The target is a DNA-binding MarR family transcriptional regulator from Actinomycetes.

Target sequence: MWSRLIALHAQVEGRLAAAVQRGHGLGLSEYRALGFLAEAPDGELRMQDLSARLGLNQSSVTRLVGRLDAAGLAYRDLCPDDRRGVYAVITDKGRERHRSAGDTYRDTLTLALDESDDDTVAALRRAHVRLL

Starting minibinder: SMIWTFLDKLKVDVRWKARSRGPRLERLIEVLQQIVRLFDPFARTPESRRYYDEIQSLLAAIKANGGGDRAAWERVLRNLDEFQRALYRV

Computed backbone of the complex, before any changes:
Amino acid sequence: MWSRLIALHAQVEGRLAAAVQRGHGLGLSEYRALGFLAEAPDGELRMQDLSARLGLNQSSVTRLVGRLDAAGLAYRDLCPDDRRGVYAVITDKGRERHRSAGDTYRDTLTLALDESDDDTVAALRRAHVRLL
Amino acid sequence: SMIWTFLDKLKVDVRWKARSRGPRLERLIEVLQQIVRLFDPFARTPESRRYYDEIQSLLAAIKANGGGDRAAWERVLRNLDEFQRALYRV
């Protein structure tokens, strides 16, 4: 049961990544970064906070924000009075891209789970009944 | 709906994983967090977002403590159930 769920997760993650990239030109980490920024106050997070939320090291997040910047979706903001802090800031274009990619993400996840192995679903239902 | 079925699979796995201890438990919690994160874009209301965040916080706490007691895992299961219900109220 556990190994099947791990495999299903990996398959679903791959489908989500492909759909978001093809439809919107975003990797999943880029999509998730825009989501965290969109939810944040004033559309901004410290780079270290964004790194922690994404589970990525600082150099990877710096490159990720650089790609978002090149696409006009986010940018880095240097505050002269906060020399230890660099912020990632979402743009209006970034908010719109995240919104439209969110529709693709949700639709893709729904379809992927609808196509999941019927034998796995049946086995889960049988195990669930026995545990109750 | 298949989202409901998948969340039911996750709840069954959580019940089984409550018996795990040690380094295997840490990896297990990380996978559970990744699976729950698949549903982040569905937490579109303050209620569903609250349950989502609580699940992730509880899993992180169990991971940090090197294990969870029965009450900690029951809180995870309760919040998963509430999250699922919040997703289907809309």
């Amino acid at each position: 049961m556990w190994s099947r769920l791990i495999a299903l997760h990996a398959q679903v993650e791959g489908r989500l990544a492909a759909a978001v990239q093809r439809g919107h030109g975003l990797g999943l980490s880029e999509y998730r970064a825009l989501g965290f920024l969109a939810e944040a106050p004033d559309g901004e997070l410290r780079m270290q906070d964004l790194s922690a939320r994404l589970g990525l090291n600082q150099s990877s997040v710096t490159r990720l924000v650089g790609r978002l910047d090149a696409a006009g979706l986010a940018y880095r903001d240097l505050c002269p009075d906060d020399r230890r802090g660099v912020y990632a800031v979402i743009t209006d274009k970034g908010r719109e891209r995240h919104r439209s990619a969110g529709d693709t993400y949700r639709d893709t996840l729904t379809l992927a789970l609808d196509e999941s192995d019927d034998d796995t679903v049946a086995a889960l239902r049988r195990a669930h009944v026995r545990l109750l | 709906s298949m989202i409901w079925t998948f969340l039911d699979k996750l709840k069954v796995d959580v019940r089984w994983k409550a018996r795990s201890r040690g380094p295997r438990l840490e990896r297990l919690i990380e996978v559970l967090q990744q699976i729950v994160r698949l549903f982040d874009p569905f937490a579109r209301t303050p209620e569903s977002r609250r349950y989502y965040d609580e699940i992730q916080s509880l899993l992180a706490a169990i991971k940090a403590n090197g294990g969870g007691d029965r009450a900690a895992w029951e809180r995870v299961l309760r919040n998963l159930d509430e999250f699922q219900r919040a997703l289907y109220r809309v």

All structures and binding effects described here, however plausible, were computed rather than measured.

The first trial, D13A, shortened the binder's Asp13, a helix 1 residue that rested against the target's Leu5. The variant was predicted to bind less avidly than the starting design, which remained the running best. It could not be placed on the target with confidence, so lost contact with Leu5 was only a possible explanation.

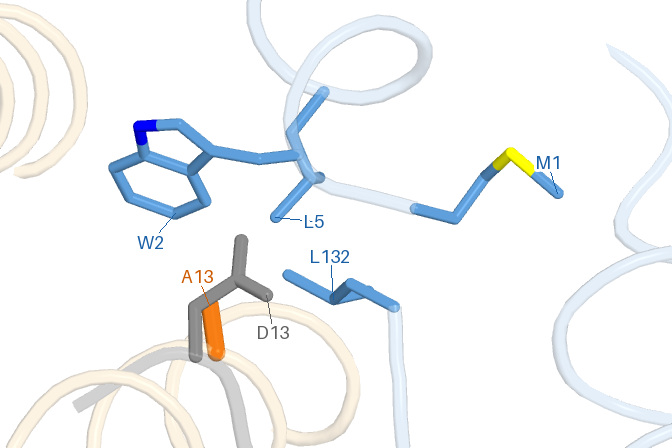
D13A beside target Met1, Trp2, Leu5 and Leu132, with the old side chain in gray, the new one in orange and target residues in blue. Here and below, any dashes link polar atoms that lie close in one sampled model; the text follows the consensus of the predictions, so the two can differ.

A61D put a charge on helix 3, where the binder's Ala61 had no lasting contact with the target. For this binder, the swap was modelled as binding-neutral. Asp61 found no partner either, which probably explained the indifference.

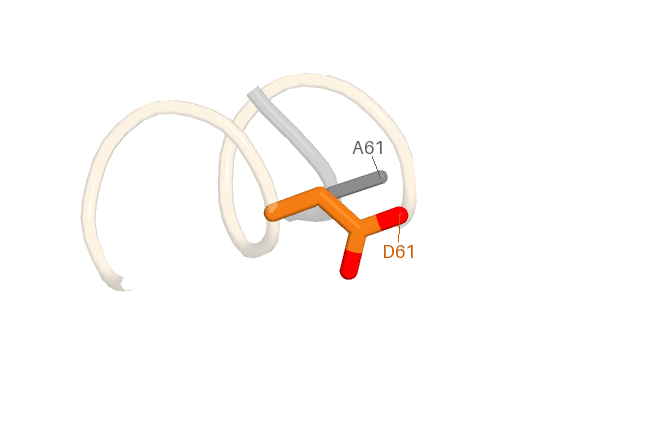
A61D, with no target residue near enough to draw.

L38Y replaced the binder's Leu38 in helix 2, which nestled against target His9 and Val12 and made a backbone hydrogen bond to Tyr105. Against the running best, it lost on predicted binding. No reliable bound arrangement emerged, though tyrosine may simply have been too bulky for this spot between target helices.

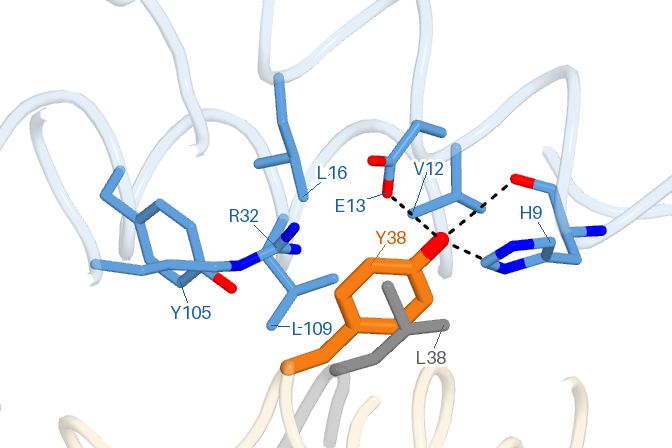
L38Y among target residues including His9, Val12 and Tyr105.

L38H tried histidine in place of the same leucine beside target His9 and Val12. This variant was expected to bind less avidly than the running best, and its placement was also uncertain. With both rings faring poorly, the site seemed to prefer a nonpolar, aliphatic side chain, and Leu38 stayed.

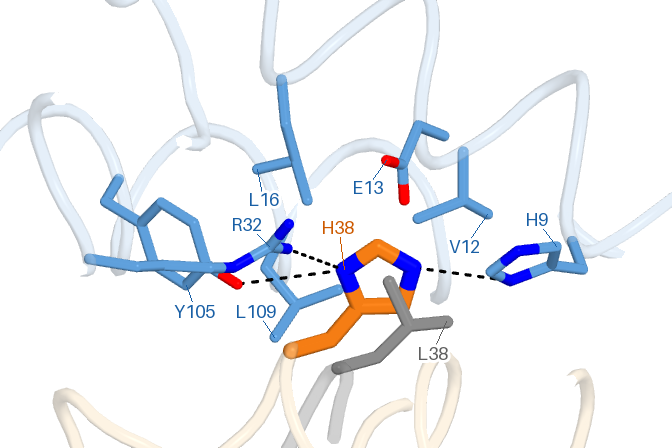
L38H with nearby target residues, including His9, Val12 and Leu16.

D13E lengthened the binder's Asp13, the neighbor of target Leu5, by one carbon. The swap was predicted to help binding and was carried forward. Glu13 kept Leu5 and also reached target Met1 and Trp2, although the binder's Lys9 lost touch with target Val121. Since the charge was unchanged, extra reach was the likely benefit.

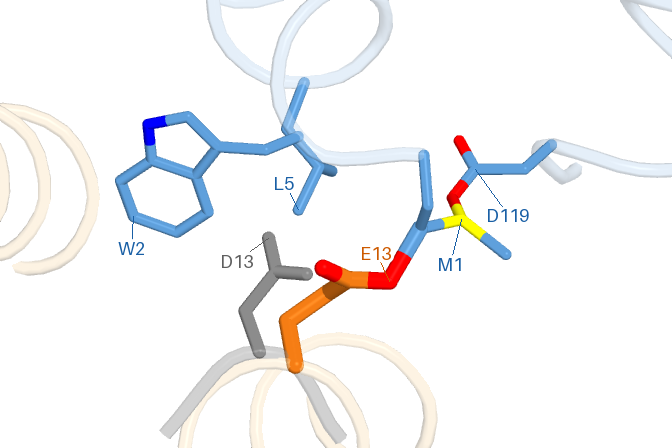
D13E near target Met1, Trp2, Leu5 and Asp119.

D40Y replaced Asp40 in the binder's helix 2, which sat close to another negative charge, the target's Glu39. Against the running best, it won on predicted binding by a wide margin and was kept alongside D13E.

Tyr40 lay against target Phe36. The binder's Arg37 now also touched Phe36 and hydrogen-bonded to the backbone of target Leu54, while binder Arg49 settled against Glu39. The swap plausibly did two jobs, relieving charge repulsion and giving an aromatic ring on the target an aromatic partner.

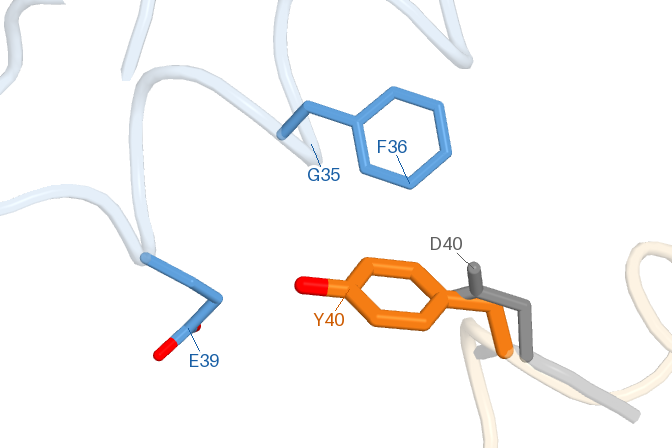
D40Y facing target Gly35, Phe36 and Glu39.

E13A cut back the binder's Glu13, which spanned target Met1, Trp2 and Leu5. The variant was predicted to bind less avidly than the running best. Ala13 retained only Trp2, and a new contact between binder Val31 and target Ile6 apparently did not compensate. A methyl group seemed too short to cover this patch.

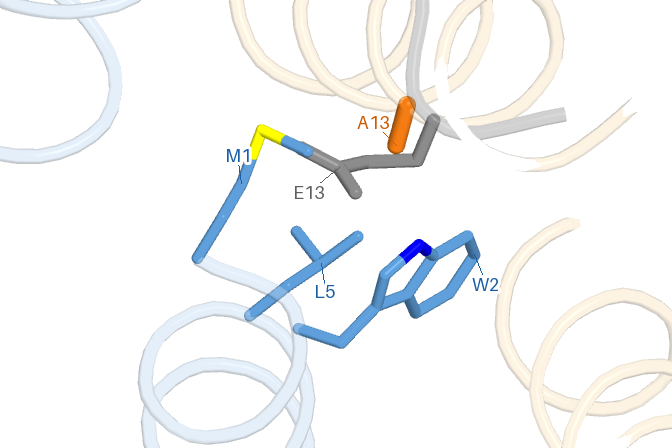
E13A beside target Met1, Trp2 and Leu5.

E13M gave that same position, facing target Met1, Trp2 and Leu5, a long but uncharged side chain. The swap was computed to be binding-neutral, so Glu13 stayed. Met13 touched target Trp2, Leu5 and Leu124. Together with the alanine and aspartate results, this suggested that length mattered more here than charge.

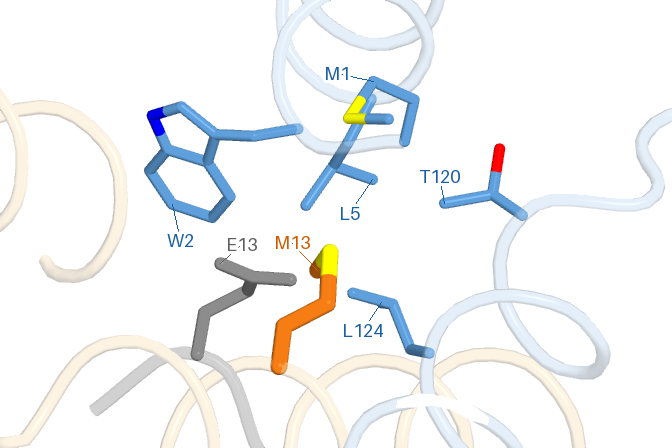
E13M with target Met1, Trp2, Leu5, Thr120 and Leu124.

K17L changed the binder's Lys17, one turn further along helix 1, where it leaned on target Trp2. Against the running best, it won on modelled binding, and it joined D13E and D40Y. Leu17 still met Trp2, while binder Glu13 gained a backbone hydrogen bond to that tryptophan and binder Val31 picked up target Ile6. A compact hydrophobic side chain probably suited the indole ring better than a flexible, charged one, letting its neighbors settle in.

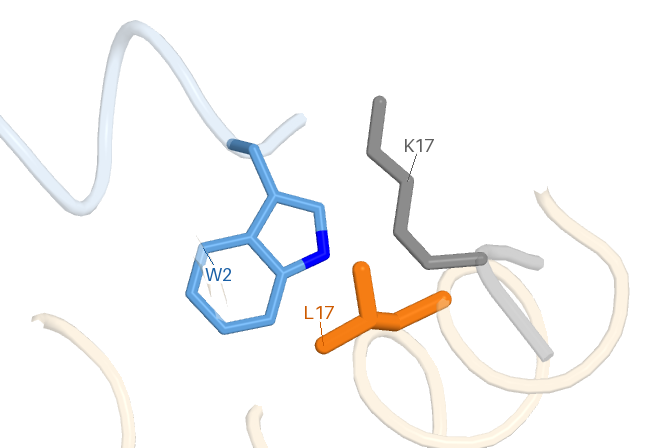
K17L next to target Trp2.

Y40E exchanged the binder's Tyr40, the partner of target Phe36, for glutamate. This variant was predicted to bind far less avidly than the running best. Glu40 made no persistent contact, binder Arg37 let go of target Phe36 and Leu54, and binder Glu13 lost its hydrogen bond to target Trp2. Like the original aspartate, glutamate offered no ring for Phe36 and put an acid near target Glu39, which likely accounted for the drop.

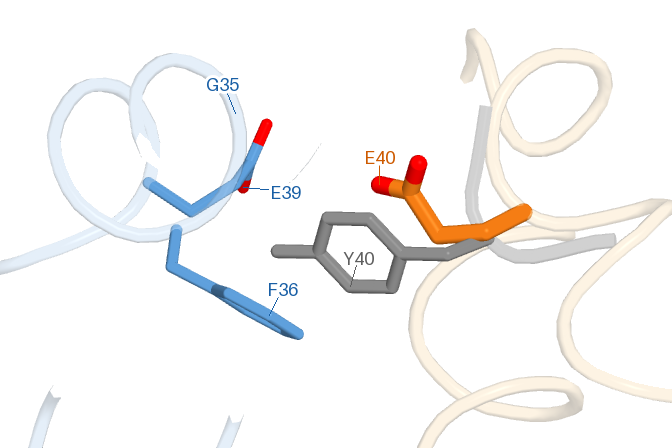
Y40E facing target Gly35, Phe36 and Glu39.

M2N altered the start of helix 1, where the binder's Met2 touched target Asp114. For this binder, the swap was modelled as neutral and was not kept. Asn2 held the contact and added a hydrogen bond to Asp114. Such a bond may gain little when both partners could bond to water instead.

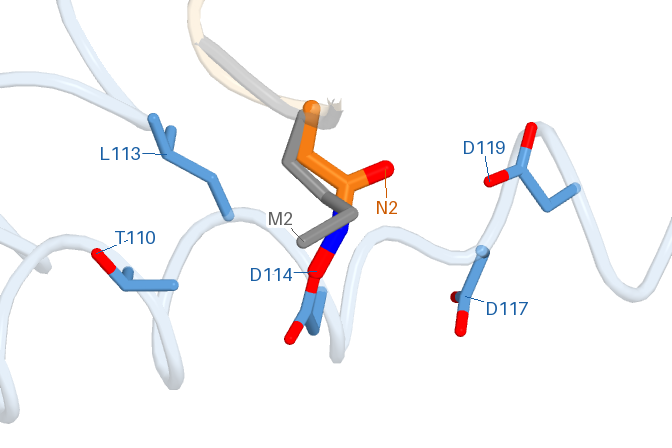
M2N near target residues including Leu113, Asp114 and Asp117.

Y88R replaced the binder's Tyr88, a helix 4 residue with no regular target partner. Against the running best, it tied on predicted binding, and Tyr88 stayed. Arg88 did not engage the target either, as expected for a position away from the interface.

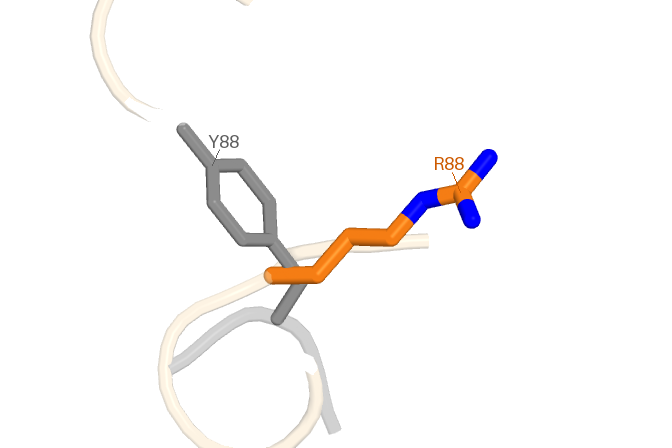
Y88R, with no target residue within drawing distance.

L17F put an aromatic ring where the binder's Leu17 met target Trp2. The variant was expected to bind less avidly than the running best. Phe17 still touched Trp2, but binder Glu13 lost its hydrogen bond to that residue, binder Leu32 lost contact with it, and binder Val31 parted from target Ile6. The larger ring seemed to disturb the close fit that leucine allowed.

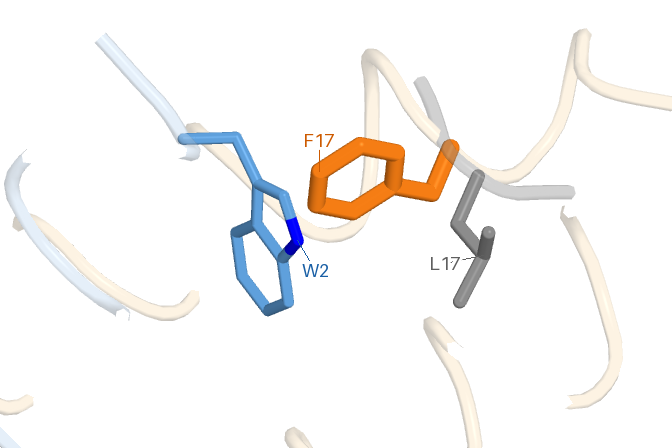
L17F next to target Trp2.

R44D reversed the charge of the binder's Arg44, a loop residue near the similarly positive target Arg106. The swap was predicted to be binding-neutral and was left behind. Asp44 removed the like-charge pairing but formed no stable contact of its own, suggesting that the repulsion had cost little.

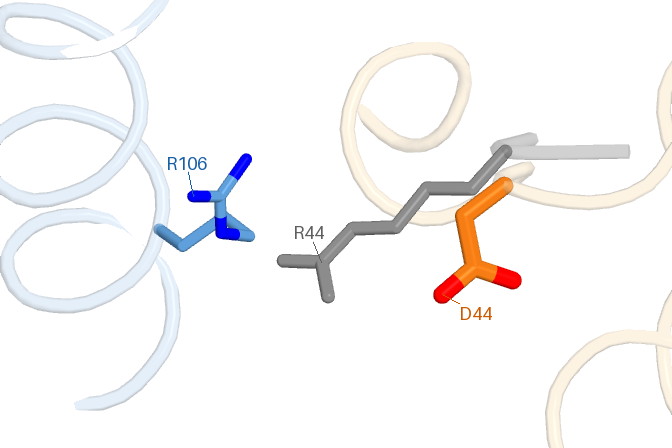
R44D near target Arg106.

R44E offered a longer acid in place of the same arginine beside target Arg106. Against the running best, it tied on computed binding, so Arg44 remained. Glu44 only grazed Arg106. Loop flexibility and surrounding water may have blunted the effect of either charge at this position.

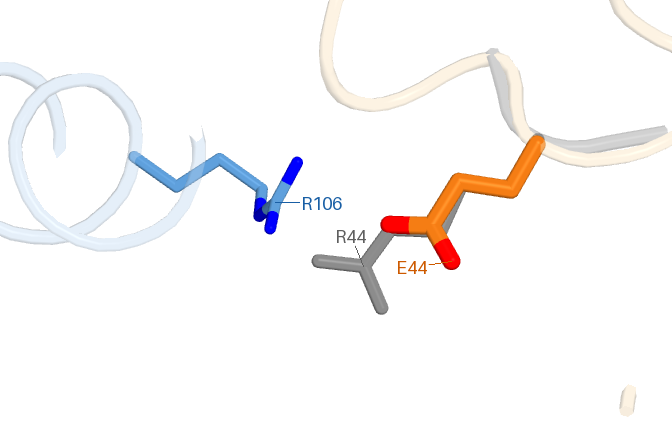
R44E near target Arg106.

T5N changed the binder's Thr5 in helix 1, which just brushed target Asp117. The variant was expected to bind about as well as the running best and was not adopted. Asn5 had no consistent contact, but there had probably been little to lose.

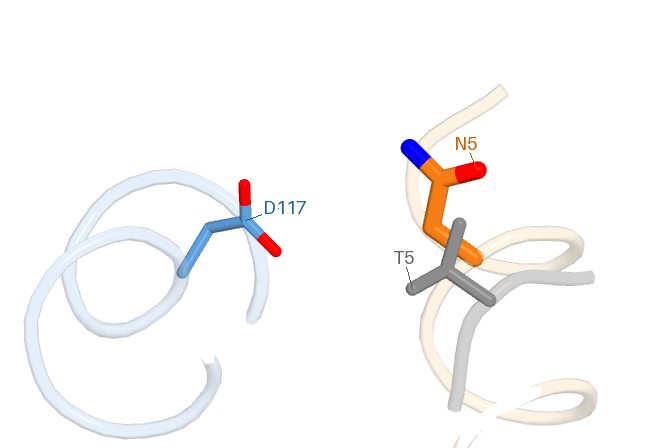
T5N beside target Asp117.

P41H replaced the binder's Pro41, near the end of helix 2, which sat against target Tyr31 and Tyr105 and made a backbone hydrogen bond to Arg106. The swap was predicted to hinder binding severely. Yet His41 kept those interactions and added a hydrogen bond to Tyr31, so the contacts did not explain the result. Proline's compact, rigid ring may have held this stretch of the binder in a useful shape.

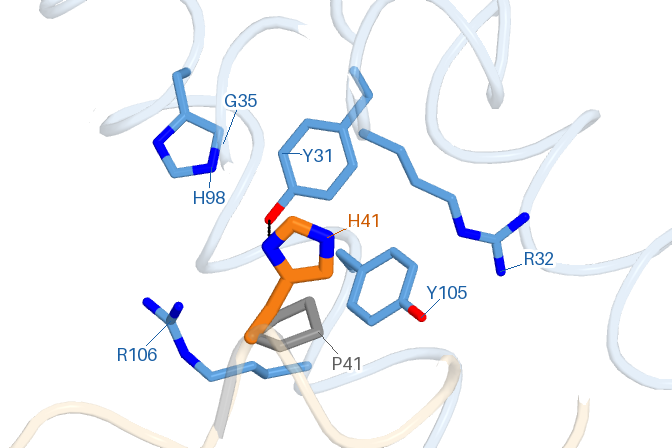
P41H among target residues including Tyr31, Tyr105 and Arg106.

P41M put a flexible hydrophobic chain in that proline's place against target Tyr31 and Tyr105. Against the running best, it lost heavily on computed binding. Met41 touched both tyrosines plus target Arg32 and Phe36, but the backbone hydrogen bond to Arg106 disappeared. Elsewhere, binder Leu38 shifted from target His9 to target Glu13 and Leu16, binder Tyr40 hydrogen-bonded to target Glu39, and binder Arg44 no longer sat near Arg106. Both replacements added contacts and still fared much worse, pointing to proline's shape as the likely asset.

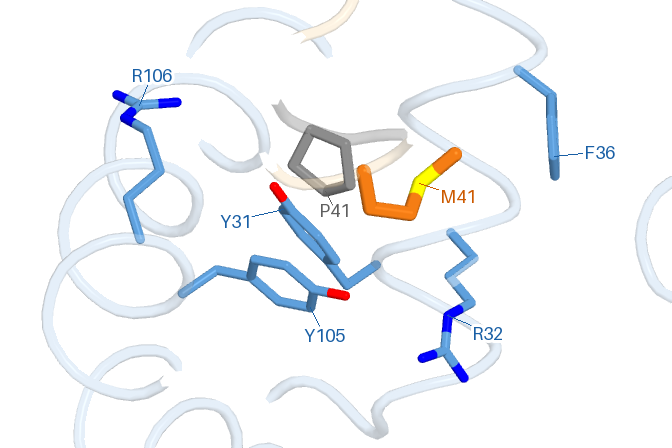
P41M with target Tyr31, Arg32, Phe36, Tyr105 and Arg106.

The best design overall was D13E/K17L/D40Y, which had a confidently modelled interface and was predicted to bind far better than the start.

Final minibinder: SMIWTFLDKLKVEVRWLARSRGPRLERLIEVLQQIVRLFYPFARTPESRRYYDEIQSLLAAIKANGGGDRAAWERVLRNLDEFQRALYRV

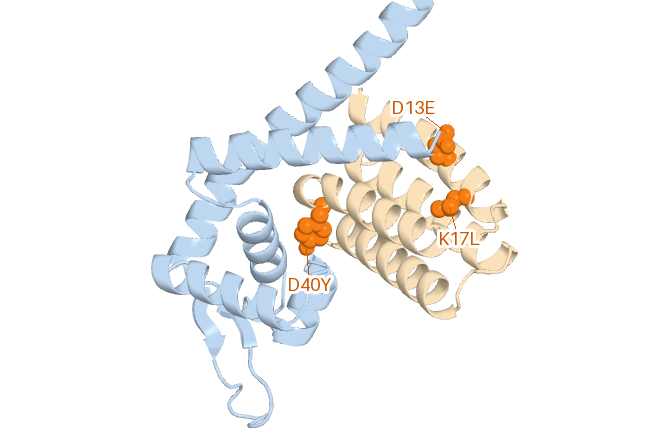
The whole final complex, with the target in pale blue, the binder in pale orange and the D13E/K17L/D40Y side chains as orange spheres.

The predictions favored a binder that wrapped closely around the target's Trp2. That meant a long side chain at binder position 13, either glutamate or methionine, and leucine at 17, surrounded by the binder's Trp16, Leu28, Val31 and Leu32. Along helix 2, they favored leucine at 38 against target His9 and Val12, proline at 41 against target Tyr31 and Tyr105, and tyrosine at 40 against target Phe36, the source of the largest predicted gain. The binder's Phe6, Phe39 and Phe42 covered target leucines, and its Lys9, Arg49 and Asp53 formed salt bridges with target Asp117, Glu39 and Arg53, respectively, though no trial tested these positions.

The binder choices to avoid, by the same predictions, were short side chains at 13, lysine or phenylalanine at 17, tyrosine or histidine at 38, and especially an acid at 40 or the loss of proline at 41. The swaps tried at 2, 5, 44, 61 and 88 made little difference. Overall, the models favored a close fit around the target's aromatic residues over extra hydrogen bonds or charge matching at the edges.